# Mutating a nanobody against ribosomal protein uL29

The target is large ribosomal subunit protein uL29 from Candidatus Jorgensenbacteria.

Target sequence: MKKNEFKEFKSKPLAELERAIADLEEKGAVLKLDVASGKIKSLKELRAVRKSIAQINTLITQKSAIARQDK

Starting nanobody, numbered sequentially: QVQLQESGGGLVQAGGSLRLSCATSTHILSTRSMAWFRQAPGKEREFVAVLYRTGGITDYANSVKNRFTISRDNAKNTVYLQMNSLKPEDTAVYYCAAGRRGSRPYDVSGVANWGQGTQVTVSS

The predicted pose of the binder on its target:
Amino acid sequence: MKKNEFKEFKSKPLAELERAIADLEEKGAVLKLDVASGKIKSLKELRAVRKSIAQINTLITQKSAIARQDK
Amino acid sequence: QVQLQESGGGLVQAGGSLRLSCATSTHILSTRSMAWFRQAPGKEREFVAVLYRTGGITDYANSVKNRFTISRDNAKNTVYLQMNSLKPEDTAVYYCAAGRRGSRPYDVSGVANWGQGTQVTVSS
Repeated sequence: MKKNEFKEFKSKPLAELERAIADLEEKGAVLKLDVASGKIKSLKELRAVRKSIAQINTLITQKSAIARQDK
Repeated sequence: QVQLQESGGGLVQAGGSLRLSCATSTHILSTRSMAWFRQAPGKEREFVAVLYRTGGITDYANSVKNRFTISRDNAKNTVYLQMNSLKPEDTAVYYCAAGRRGSRPYDVSGVANWGQGTQVTVSS
């Protein structure tokens, strides 16, 4: 995802990050089927979706680790 | 049967703001991606904005990014499009759309249900 979009996600609570993952996984599933059916231009979008999922999962892990440390 | 009713269109000066509303006849906002499209005279209907099913992700056409904001109010069964910094190029009929599950809601072919449209005219 773009730098400005990523900054917005960094400040979001865990529940919103989890909703974003759910939506991105559904978007990715549609794009994966498109690529399998030969829609090659969907491959760039699929890679961008996968990158966004990885970035948001990293944020979830970081926020969860901080919460455990503060206990 | 899903029914979508747009409102809030009108005439506005360039640089102005307008908020479109899309009332739904059923509780579909938590089960569908919701989108706005627009169509200028003599042009194809084009994607404007989408709010994905859980409300966790939005996407925008490059031409409206940072000026338009899609949102929803599930209690009112309503989707909104806040349009700021309007330009004459934004003049079009704006359509509310409900996406088909398993399809791309930012493509016309991925839309299951359309509203009737509301005219937005931006004068210079």

All structures and effects described here are computational predictions, not measurements.

## T31S, R104Y and V111A

What do T31S in CDR1, plus R104Y and V111A in CDR3, do to the starting design?

Result: Predicted affinity falls sharply, and no reliable complex emerges. The binder's Arg104 had touched the target's Val30, hydrogen-bonded to Ser42 and formed a salt bridge with Asp34, which tyrosine cannot replace. Thr31 and Val111 had no stable contacts, making R104Y the likeliest cause.

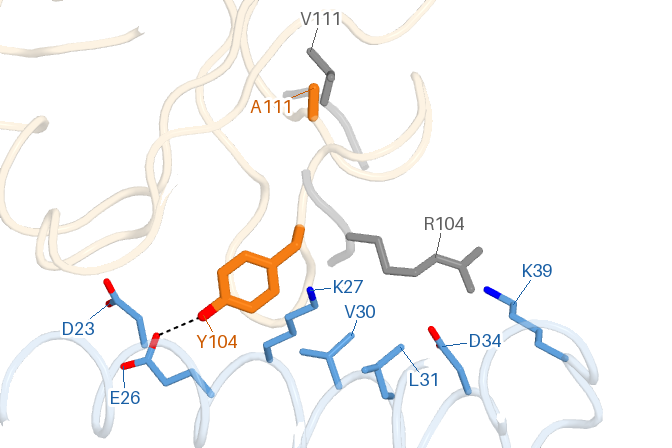
R104Y and V111A with target Val30, Asp34 and Lys39, showing old side chains in gray, new ones in orange and target residues in blue. In every panel, a dashed line is a polar contact in that particular model; only those that persist from model to model count as bonds in the text.

## R104S

What happens with R104S alone?

Result: Predicted binding is greatly reduced, with no dependable placement. Serine removes a positive charge near the target's Lys39, but also the pairing with Asp34. The starting design appears to rely on arginine's charge or reach.

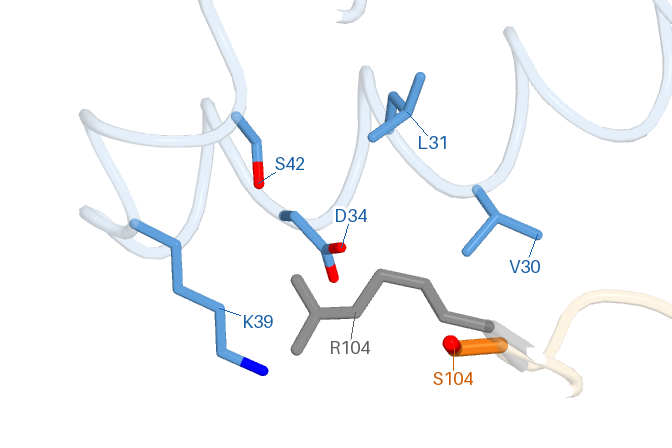
R104S with target Val30, Asp34, Lys39 and Ser42.

## T54S

Does T54S, which removes a methyl group in CDR2, matter?

Result: It is predicted to be harmless, and the starting design remains the current lead. Serine keeps the hydrogen bonds to the target's Asp23 and still lies against Arg19. It loses packing on Asp23 and a hydrogen bond to Arg19's backbone, while binder Arg53 settles against Glu26.

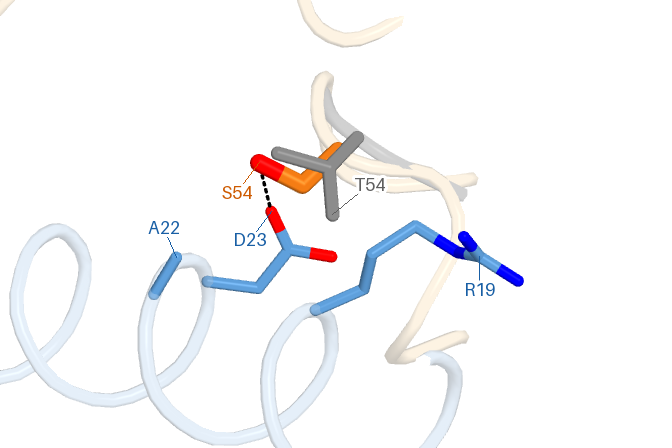
T54S with target Arg19, Ala22 and Asp23.

## R53Y, I57Y and R104Y

How do three tyrosines, R53Y, I57Y and R104Y, fare?

Result: The variant is predicted to bind far worse and cannot be placed reliably. It gives up the salt bridges from Arg53 to the target's Glu26 and from Arg104 to Asp34. It also puts a ring where Ile57 fitted against the target's Phe9, Ala20, Asp23 and Leu24. Any of these could contribute.

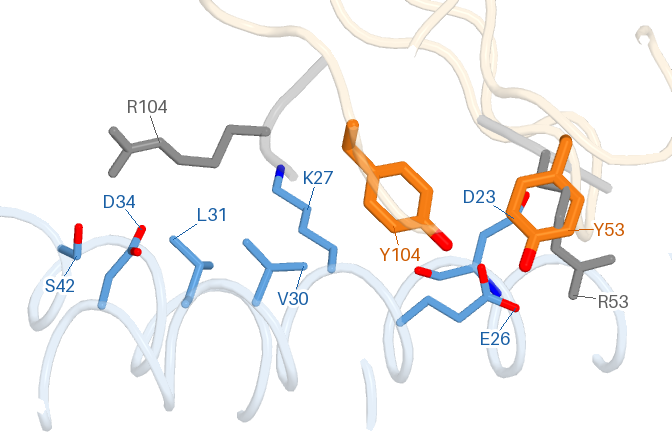
R104Y and R53Y overlaid on the earlier complex, with target Glu26, Val30 and Asp34.

## Y52W and T54Q

What about enlarging two CDR2 side chains with Y52W and T54Q?

Result: Predicted affinity is much lower. Tyr52 had rested on the target's Asp23 and Lys27, and Thr54 had hydrogen-bonded to Arg19 and Asp23. Without a trustworthy model of the new complex, the cause is unclear.

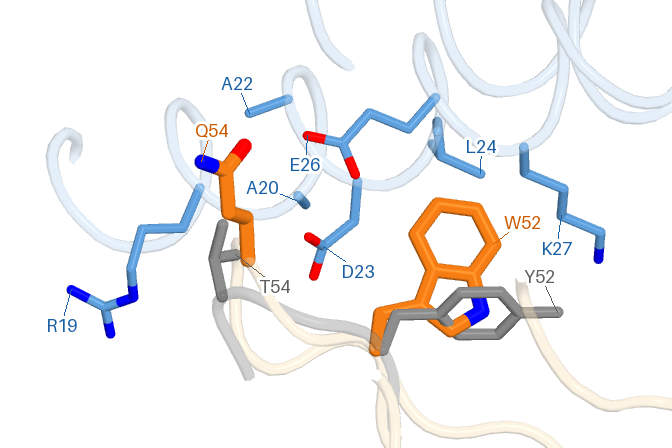
T54Q and Y52W overlaid on the earlier complex, with target Arg19, Asp23 and Lys27.

## Y52W and R104S

How does Y52W behave alongside R104S?

Result: Predicted binding is improved, making this the current lead. Trp52 covers the target's Glu26 as well as Asp23 and Lys27, and binder Tyr106 now touches and hydrogen-bonds to Lys27. Ser104 only grazes Val30, and Ile57 loses Phe9.

R104S alone was predicted to be very harmful, so tryptophan makes the difference in this background. Its broader ring plausibly suits the carbon stems of these charged helix residues.

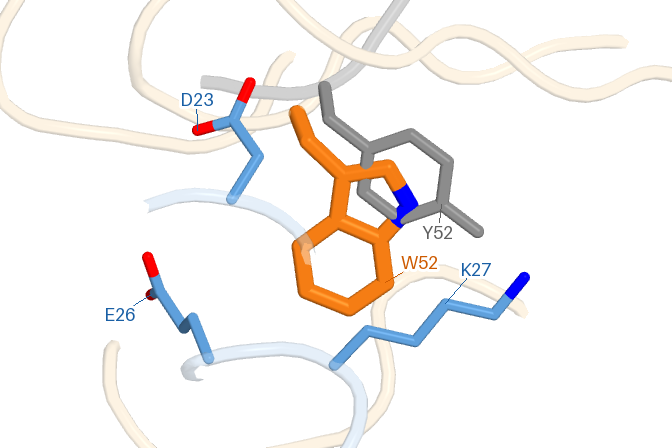
Y52W with target Asp23, Glu26 and Lys27.

## W52R, R53K and G56H

What follows from W52R, R53K and G56H in CDR2?

Result: Predicted affinity drops steeply, leaving no credible complex. Arginine replaces the broad ring with a positive charge near the target's Lys27. Lysine shortens Glu26's partner, and histidine adds bulk where Gly56's backbone bonded to Asp23. Their separate effects are unknown.

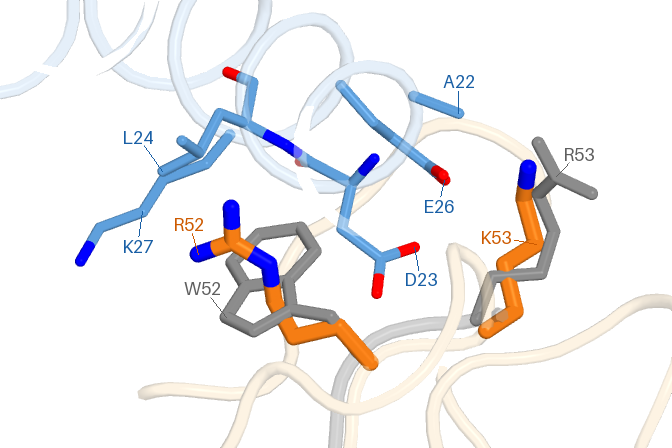
W52R and R53K overlaid on the earlier complex, with target Asp23, Glu26 and Lys27.

## T54Q, G56S and S103G

What do T54Q and G56S in CDR2 do together with S103G in CDR3?

Result: Predicted affinity rises, and all three join the current lead. Gln54 loses threonine's side-chain hydrogen bonding but still lies against the target's Arg19 and Asp23. Ser56 adds contact with Arg19 and Ala20, and both positions keep their backbone bonds to Asp23. Position 103 merely brushes Val30 before and after.

Elsewhere, Trp52 reaches Val30 and binder Asp107 pairs with Lys39, while Arg101 loses its salt bridge to Glu26 and Tyr106 leaves Lys27. No single mutation can be credited, but Gln54 is evidently tolerated in this setting.

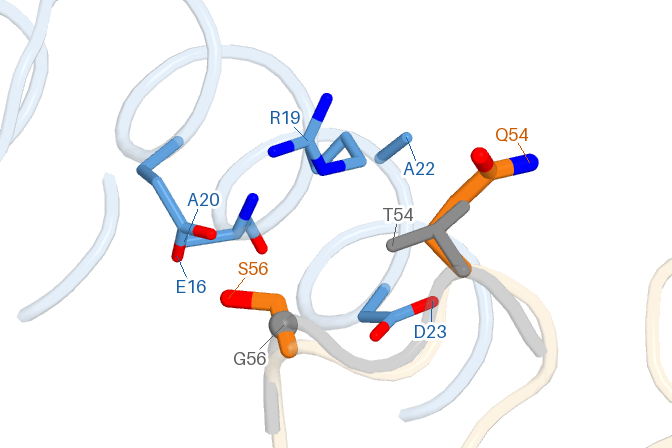
T54Q and G56S with target Arg19, Ala20 and Asp23.

## G99I

What is the effect of G99I, near the start of CDR3?

Result: This variant is predicted to bind better and becomes the current lead. Neither residue touches the target consistently, and the only new contact is binder Asp59 leaning on Lys27. Isoleucine may steady the loop, but the contacts do not establish why it helps.

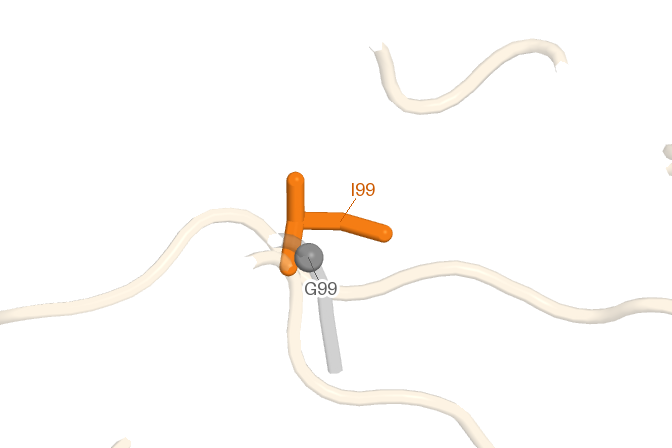
G99I, with no target residue close enough to draw.

## A112D

Does adding a negative charge to CDR3 with A112D matter?

Result: Predicted binding is essentially unchanged, so the current lead stays. Neither side chain has a lasting partner on the target.

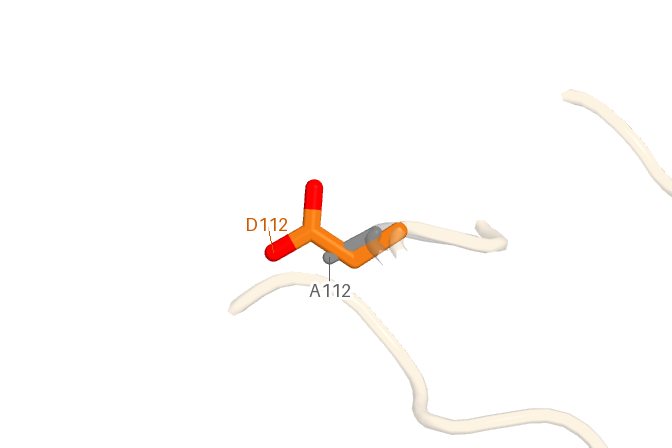
A112D, with no target residue close enough to draw.

## S33N, W52F and Q54T

How does the current lead respond to S33N, W52F and Q54T?

Result: The combination is predicted to be very harmful, with no well-defined complex. Phenylalanine may be too small to span the target's Asp23, Glu26, Lys27 and Val30 as Trp52 does. Ser33 only skimmed Glu26, and threonine served at position 54 earlier, though neither change can be cleared.

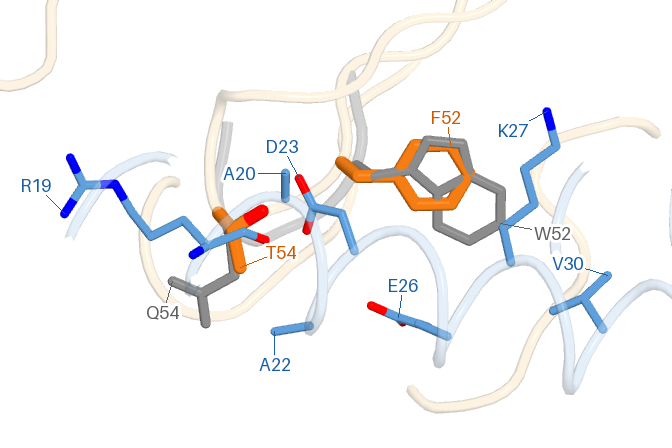
W52F and Q54T overlaid on the earlier complex, with target Arg19, Asp23, Glu26, Lys27 and Val30.

## R32Y and A112D

What if R32Y in CDR1 accompanies A112D?

Result: Predicted affinity holds level, and neither is kept. Both positions stay without steady target contacts. Asp59 stops packing against the target's Lys27, at no apparent cost.

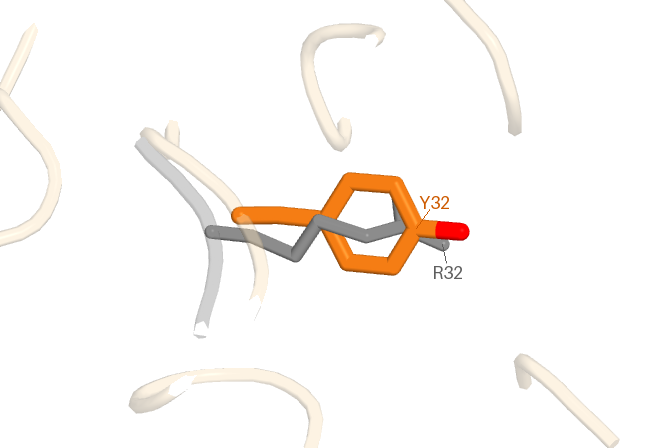
R32Y, with no target residue close enough to draw.

## I28V and S33T

Do the conservative CDR1 mutations I28V and S33T register?

Result: They are predicted to be harmless but are not adopted. Position 28 remains off the interface, and Thr33 grazes the target's Glu26 as serine did. The Asp59 packing again disappears.

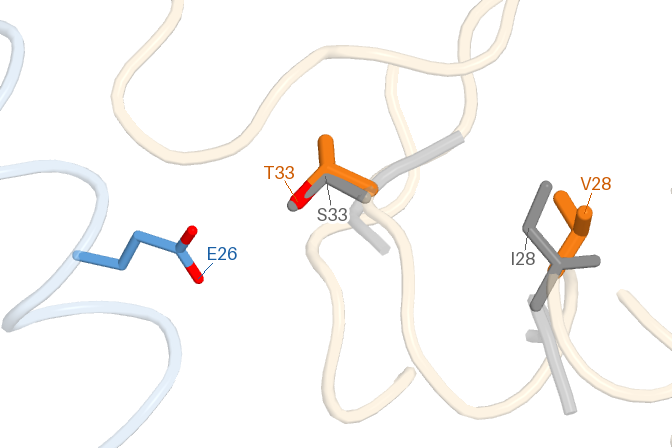
S33T and I28V with target Glu26.

## T31S and R32Y

What about the CDR1 neighbors T31S and R32Y?

Result: Predicted binding is about the same, and the current lead stands. Neither position engages the target before or after, which fits T31S having been a bystander in the first variant.

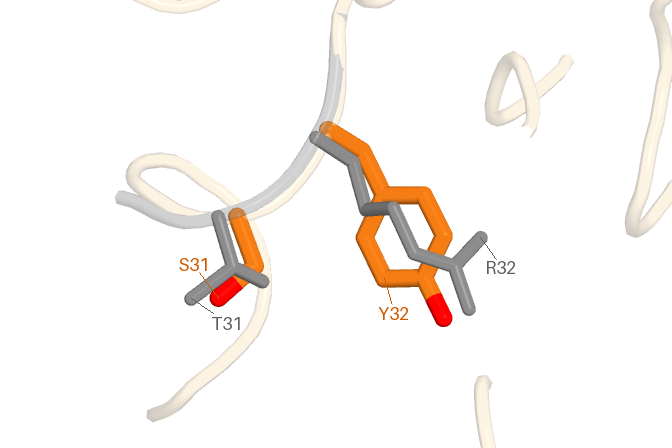
T31S and R32Y, with no target residue close enough to draw.

## W52F, Q54T and S56D

What comes of combining W52F and Q54T with S56D?

Result: Predicted affinity is far lower, and the binding arrangement is uncertain. Besides shrinking the ring at 52, this replaces Ser56, which lay against the target's Arg19 and Ala20, with a negative charge near Asp23. Repulsion is possible, but both variants carrying W52F and Q54T fare badly, casting suspicion on that pair.

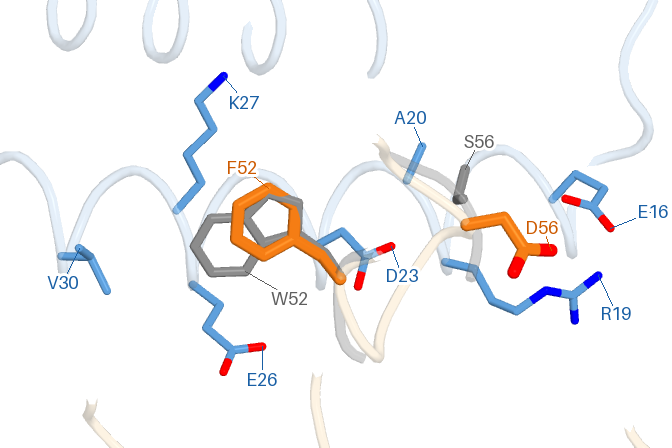
W52F and S56D overlaid on the earlier complex, with target Glu16, Arg19, Asp23 and Lys27.

## S33T

What does S33T do by itself?

Result: Predicted affinity hardly moves, so Ser33 stays. Even with the extra methyl group, contact with the target's Glu26 remains marginal.

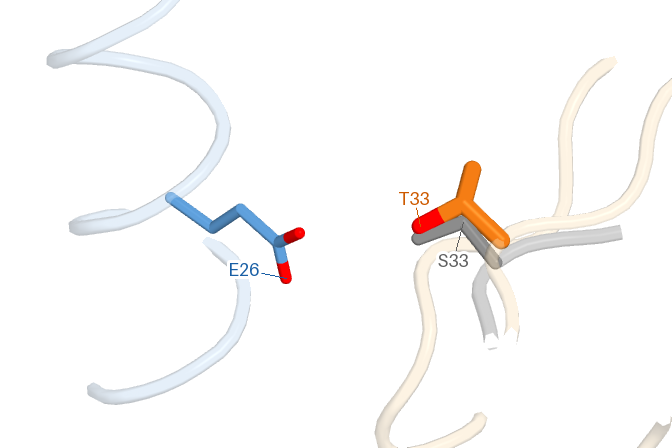
S33T with target Glu26.

## I28V, S33T and A112D

Do I28V, S33T and A112D add up to anything?

Result: Predicted binding is unchanged, and none is carried forward. Thr33 still only brushes the target's Glu26, the other two make no stable contact, and Asp59 loses its packing on Lys27.

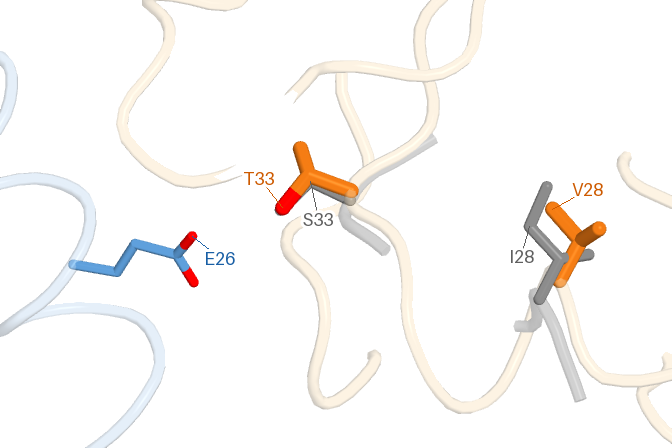
S33T and I28V with target Glu26.

## What this target wants

The best design carries Y52W, T54Q, G56S, G99I, S103G and R104S. It has a confidently modelled interface and is predicted to bind far better than the start.

Final sequence: QVQLQESGGGLVQAGGSLRLSCATSTHILSTRSMAWFRQAPGKEREFVAVLWRQGSITDYANSVKNRFTISRDNAKNTVYLQMNSLKPEDTAVYYCAAIRRGGSPYDVSGVANWGQGTQVTVSS

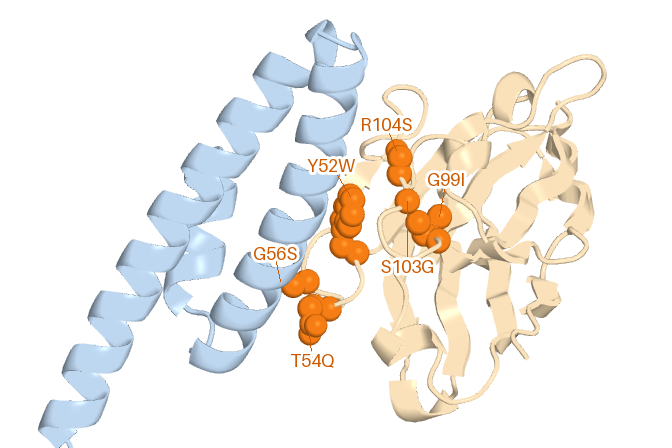
The final complex, with the target pale blue, the binder pale orange and mutated side chains as orange spheres.

The predictions favor a CDR2 loop that grips the target's helical Asp23 through backbone hydrogen bonds from binder residues 53 to 57. Around it, they favor a broad tryptophan at 52, a small serine at 56 against Arg19 and Ala20, and a hydrophobic isoleucine at 57 against Ala20 and Leu24. Position 54 accepts threonine, serine or glutamine, depending on its surroundings.

Complementary charges complete the modelled interface: binder Arg53 with target Glu26, Asp59 with Lys27 (despite nearby Glu45), and Asp107 with Lys39. Isoleucine is favored over glycine at 99, apparently indirectly, while the tested changes at 28, 31, 32 and 112, and S33T, make little difference.

The predictions argue against removing Arg104 without Trp52 in place. They also disfavor combinations that replace Trp52 or Arg53, put histidine or aspartate at 56, or put tyrosine at 57, although none of those mutations was tested alone.